# Designing a minibinder against a ricin B lectin domain-containing protein

An arginine stands near the very start of this target, a ricin B lectin domain-containing protein from Actinomycetes, placing a positive charge just ahead of a largely hydrophobic helix. Every structure and outcome described here was computed, and none was measured.

Target sequence: MRPATRLFSTAMALLCAVPTLLFTGTDAASAQPTAAKTALSVRHFYNDRFQRCLDADTNTGGNGGVVQLWDCGPWNQQDWDVRPDGSLYNLRFQRCLDADINTGGNGGVVQLWDCGPWNQQQWVLRPDGSVYNVRFQRCLDADINTGNHNGGKVQLWDCGPWNQQWWH

Starting binder: SDEVRAVEDEIDRMLEELRDMVRRGEGSLEEQRRRIKEIYYKAFRLLGLSEEQARATSEIHFRNATREEIAGILEEVFA

Predicted complex (target, then binder):
Amino acid sequence: MRPATRLFSTAMALLCAVPTLLFTGTDAASAQPTAAKTALSVRHFYNDRFQRCLDADTNTGGNGGVVQLWDCGPWNQQDWDVRPDGSLYNLRFQRCLDADINTGGNGGVVQLWDCGPWNQQQWVLRPDGSVYNVRFQRCLDADINTGNHNGGKVQLWDCGPWNQQWWH
Amino acid sequence: SDEVRAVEDEIDRMLEELRDMVRRGEGSLEEQRRRIKEIYYKAFRLLGLSEEQARATSEIHFRNATREEIAGILEEVFA
């Protein structure tokens, strides 16, 4: 097999990588077919620019709950189930990542909300690591002005080739 | 297509050169990083990413690559 052909397999894996599998120690104990299925659907979203994870603030976990950057850890407010319908379900608060319909432009609010069939809760995980909102045609973005600390703002913004929009 | 095959052939050549460099202990880590980034840039382009996306994705994955990570990729690719 040509080296280039093997390289394409590795390149595809980088586009589809699920790095959070190694953070959940309990998955190893149940790693047979169930763990592999869980590993493919439940993950962290690691922001490459700020080296922090997508985090549901534990003080505001209801509808309108704050979604932020926080130091990556083994906590289930950072565990997101990537569902086939395009929703991103937060395991701690049993709510979905939601683009607030009242603020859908650049700087638009990203929050927790009860899961529903609405396209503001439909996200496309693109090969470049961006997370695209179907309703507002914008990407999940770590605000560059606040991302250097815990509690950094996560928002909608025009999709671009910037590492604050890369979520691995 | 002929264009796709030409890029694949160039990728093979770039991979062979990088492997030889790594085996001989040659090149700074920054040079090895530069080479692996360009190789994956070309691969991402063939997978359909735009120039901007392919460049950004290559940078994200390899700007902090270690010598061990680069060597491990080459072992897998030439297995």

In the 79-residue starting binder, E8, D9 and D12 of helix 1 formed salt bridges with the target's R2. Mostly nonpolar side chains from all four binder helices surrounded the target helix from P3 to L15.

## Step 1: L15→V and R63→T

Binder L15, in helix 1, lay against target P3 and L7, while loop residue R63 had no lasting contact. The pair scored below the starting design. The variant could not be placed reliably; the shorter valine may have underfilled the contact, though neither mutation was tested alone.

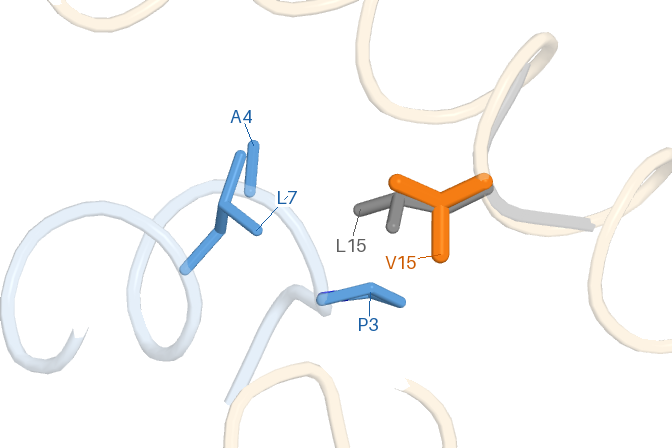
L15→V near target P3, A4 and L7, overlaid on the earlier pose, with the old side chain gray, the new one orange and target residues blue. These views use one predicted model apiece and draw its polar contacts as dashes; the text counts only contacts that most of the models share.

## Step 2: L46→V and R63→K

Binder L46, in helix 2, rested on target F8, and R63 was free of the target. The mutations were predicted to be tolerated, and the starting design was retained. Although the binder repositioned, valine still reached F8 and lysine remained unengaged, consistent with two conservative changes.

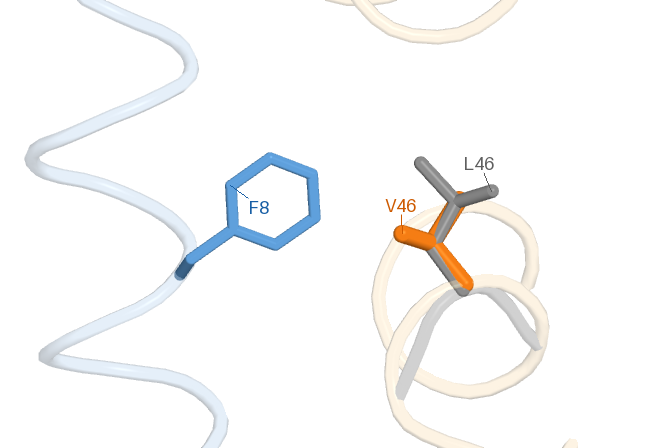
L46→V beside target F8.

## Step 3: F44→L

Binder F44, in helix 2, covered target A11, L14 and L15. Leucine ranked lower. No dependable binding mode emerged, suggesting that a smaller aliphatic group could not replace the ring across three nonpolar residues.

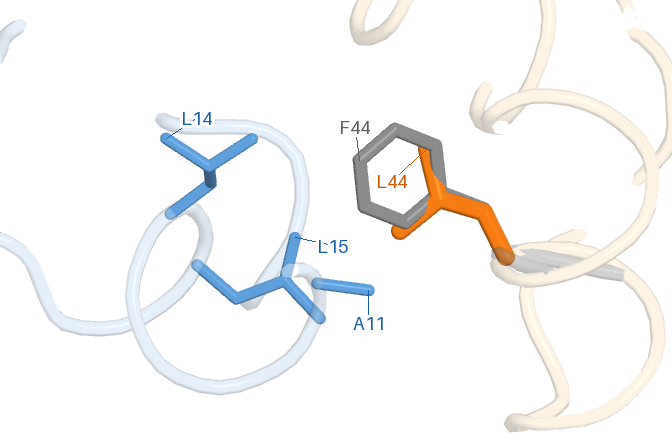
F44→L near target A11, L14 and L15, overlaid on the earlier pose.

## Step 4: R55→E and R63→Y

Neither binder R55, in helix 3, nor R63 touched the target consistently. The pair was predicted to be advantageous and became the best design so far. In an altered pose, binder Y63 lay against target R83, E55 grazed target Q94, and I60 met target L91. A ring can stack against arginine, but the benefit cannot be assigned to either mutation.

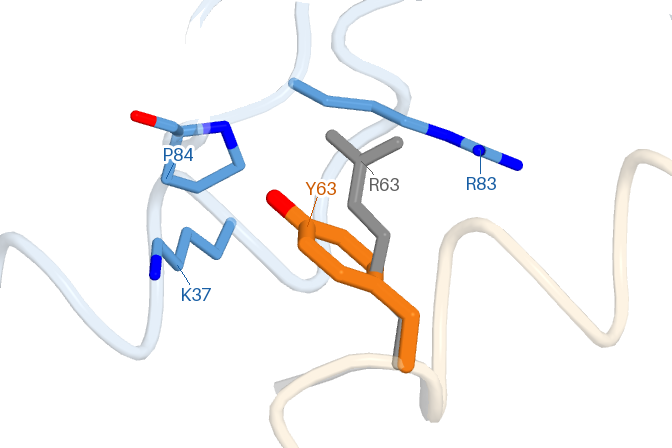
R63→Y with target K37, R83 and P84.

## Step 5: E8→R and A56→L

Binder E8 held target R2 through a salt bridge and a backbone hydrogen bond, and also touched target F8. A56, in helix 3, had no regular partner. These mutations were expected to hurt. The complex became uncertain, possibly because two arginines now faced each other, although the leucine may have contributed.

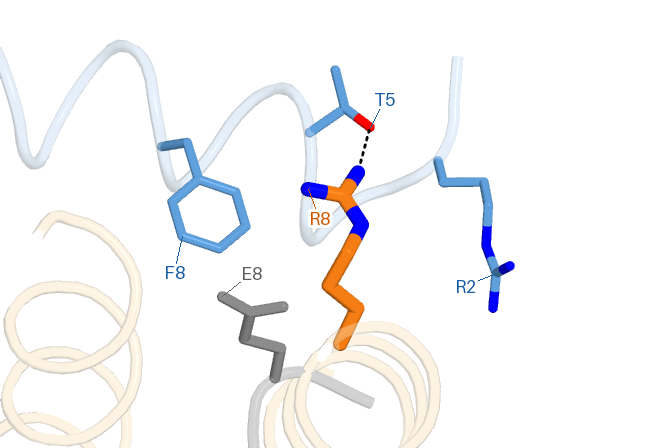
E8→R with target R2, T5 and F8.

## Step 6: L46→G and A79→V

Binder L46 contacted target F8, and the backbone of terminal A79 hydrogen-bonded to target R6. The variant scored above the best design so far and replaced it. Both new residues only brushed those partners. Binder I11 now reached target F8, while binder E8 moved from F8 to target A4. These small rearrangements do not clearly explain the gain.

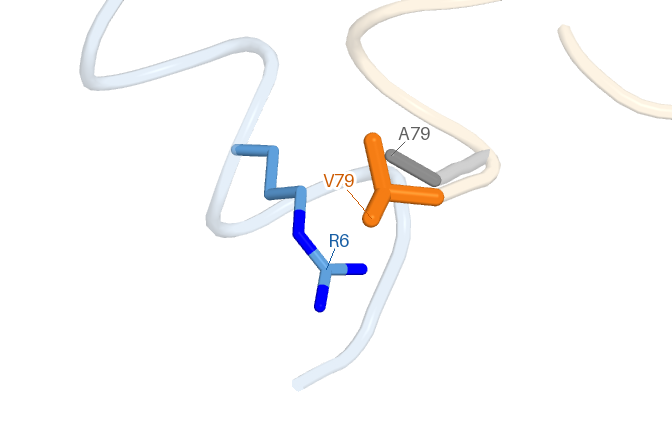
A79→V beside target R6.

## Step 7: E52→Y

Binder E52, in helix 3, made no persistent contact. Tyrosine ranked far higher and was carried forward. It lay against target P84, D85, G86 and Q122 and hydrogen-bonded to the backbone of W123. Binder E55, A56 and I60 also gained contacts, with target V134, V124 and P127 respectively. A broad ring tipped with a hydroxyl probably suited this partly polar surface and anchored helix 3 at a second patch.

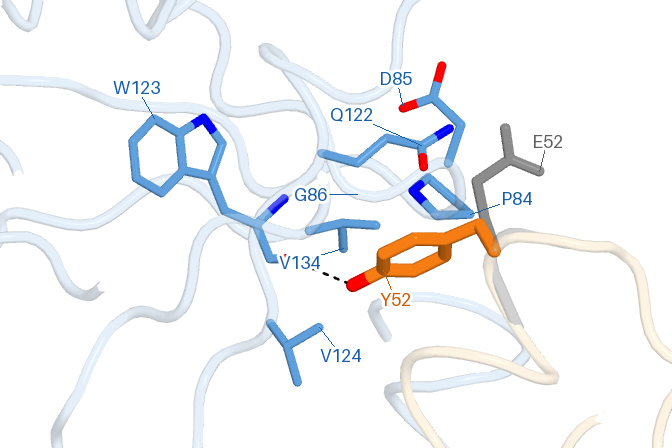
E52→Y among target P84, D85, G86, Q122, W123, V124 and V134.

## Step 8: A43→Y and E59→I

Binder A43, in helix 2, sat against target F8. E59, in helix 3, touched target V124, R126 and Y132, forming a salt bridge with R126. The pair was predicted to be severely damaging. With no trustworthy pose to inspect, crowding by tyrosine and loss of the charge pair both remained plausible causes.

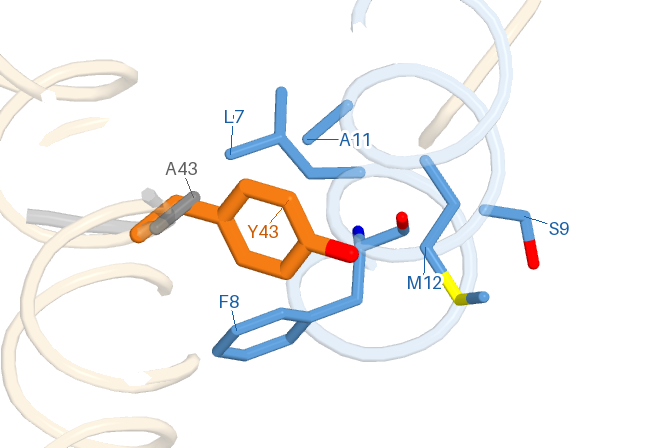
A43→Y near target L7, F8, S9, A11 and M12, overlaid on the earlier pose.

## Step 9: D12→R

Binder D12 paired with target R2 and hydrogen-bonded to the backbone of target A4. Arginine scored far below the best design so far. The binder moved, its R12 only skimmed target T10, and its E8 lost hold of R2 as well. Removing the carboxylate apparently undid the acidic cluster's grip.

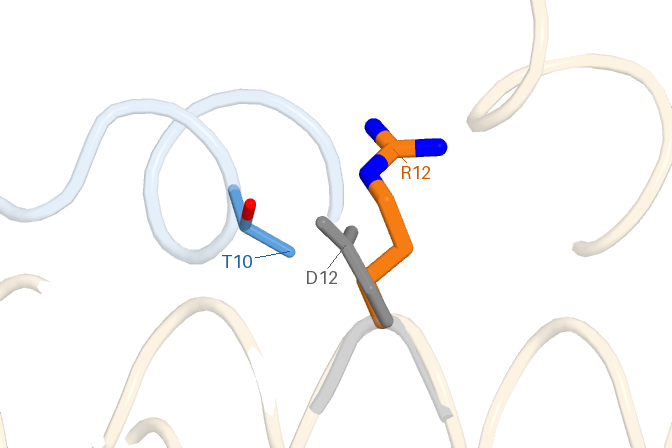
D12→R with target T10.

## Step 10: L15→T and L49→A

Binder L15 touched target P3 and L7, while binder L49, in a loop, touched the target's L15. Together the mutations were expected to hurt greatly. Alanine kept its contact, but threonine scarcely reached either partner, and new contacts elsewhere did not compensate. As in step 1, shortening position 15 may have been costly, but again a second mutation came with it.

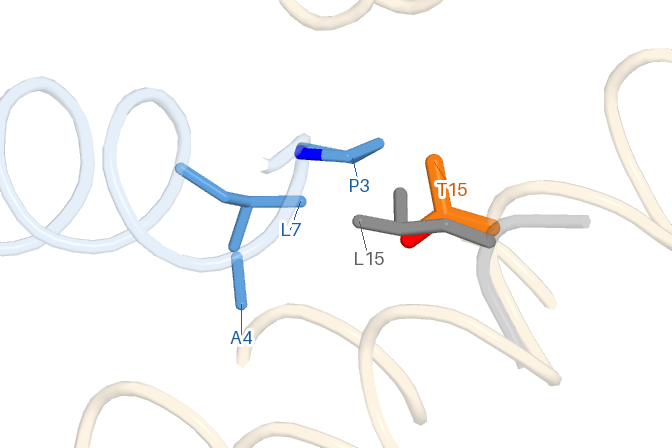
L15→T with target P3, A4 and L7.

## Step 11: Y52→L and F62→Y

Binder Y52 spanned the second patch, and F62, in helix 3, rested on target L14. This variant ranked much lower. Binder Y62 still met L14, whereas L52 kept only target D85 and Q122 and lost the hydrogen bond to W123. That loss is the likelier cause, although the added hydroxyl at 62 may also have mattered.

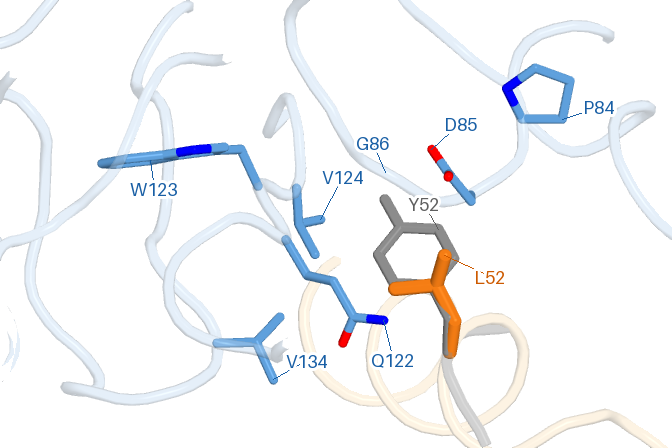
Y52→L among target P84, D85, G86, Q122, W123, V124 and V134.

## Step 12: V79→P

Binder V79 made only glancing contact with target R6. Proline was predicted to be tolerated, and valine was kept. The ring met R6 more fully and binder E76 reached target T10, without evident benefit. At the chain's end, proline probably had little helix to disrupt.

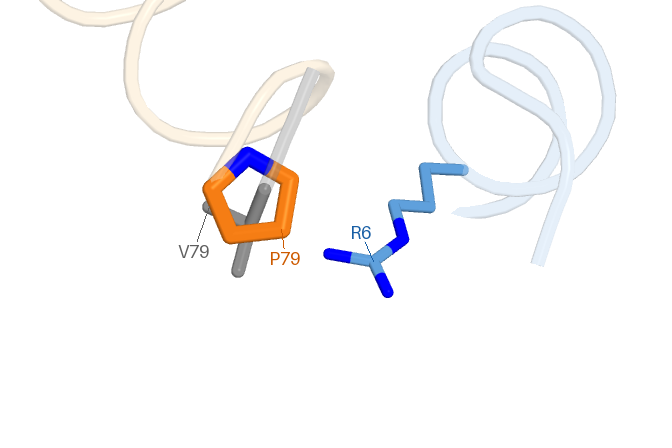
V79→P beside target R6.

## Step 13: G46→S

Binder G46 lay at the edge of target F8. Serine scored about level, so glycine stayed. Serine contacted F8, and helix 3 gained contacts with target L22, while binder E8 lost its backbone hydrogen bond to R2 and binder L47 left target A11. Gains and losses may have cancelled.

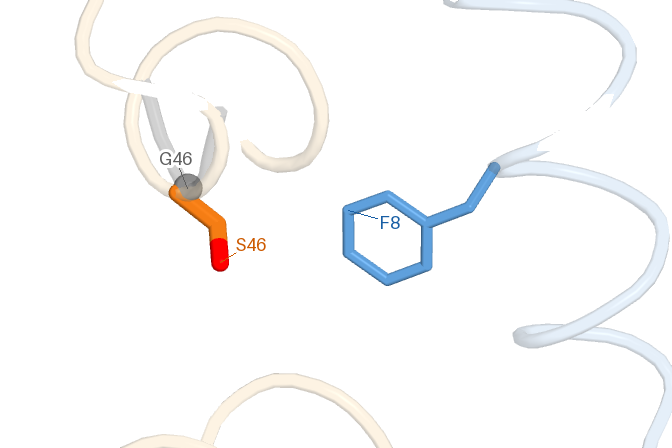
G46→S beside target F8.

## Step 14: Y40→H and F44→W

Binder Y40, in helix 2, covered target L7, T10, A11 and L14 and hydrogen-bonded to T10. F44 covered target A11, L14 and L15. The pair was predicted to be highly damaging. Its placement was unresolved; histidine may have been too small and polar, or tryptophan too bulky, for this nonpolar face.

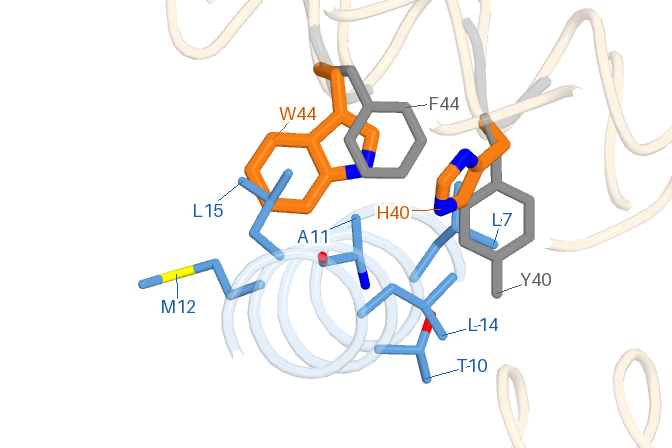
Y40→H and F44→W near target L7, T10, A11, M12, L14 and L15, overlaid on the earlier pose.

## Step 15: D12→L

Binder D12 linked target R2 and the A4 backbone. Leucine ranked far lower. The binder again moved, with L12 just grazing target T10 and binder E8 parting from R2. Since neutral and positive replacements behaved alike, losing aspartate's bonds explains both better than charge repulsion alone.

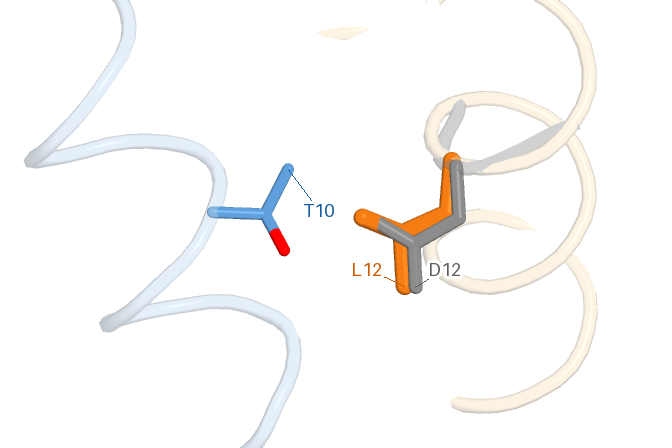
D12→L with target T10.

## Step 16: A56→M

Binder A56 sat against target V124. Methionine was expected to hurt badly. It found no stable partner in the resulting pose, and binder Y52 lost target P84 and D85. Once helix 3 lay against the second patch, there was probably no room for a long side chain here.

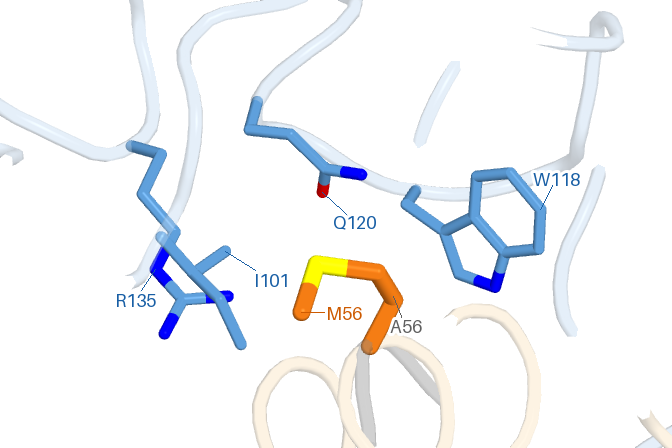
A56→M with target I101, W118, Q120 and R135.

## The final design

The best design overall came from step 7 and carried L46→G, E52→Y, R55→E, R63→Y and A79→V. It ranked far above the start, with a confidently predicted interface.

Final binder: SDEVRAVEDEIDRMLEELRDMVRRGEGSLEEQRRRIKEIYYKAFRGLGLSEYQAEATSEIHFYNATREEIAGILEEVFV

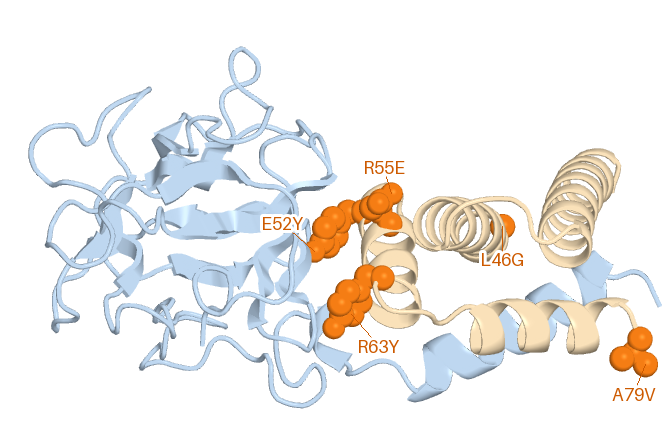
The final complex, with the target pale blue, the binder pale orange and side chains that differ from the start as orange spheres.

## What this target wants from a binder

The predictions favor acidic residues at binder positions 8, 9 and 12 around target R2, with the clearest evidence for D12. Along the target's hydrophobic helix, they favor F44 and, less certainly because the mutations were paired, L15 and Y40. Binder positions 46 and 79 appear more permissive.

At the second patch, they favor tyrosine at binder position 52, reaching the target's W123 backbone, and a small residue at 56 against target V124. Binder E59 and Y63 contact target R126, though their individual contributions were not isolated.

The changes to avoid are removing the acid at 12, shrinking the ring at 44 to leucine and adding bulk at 56. Paired mutations also caution against a positive charge at 8, a short side chain at 15 or a large one at 43.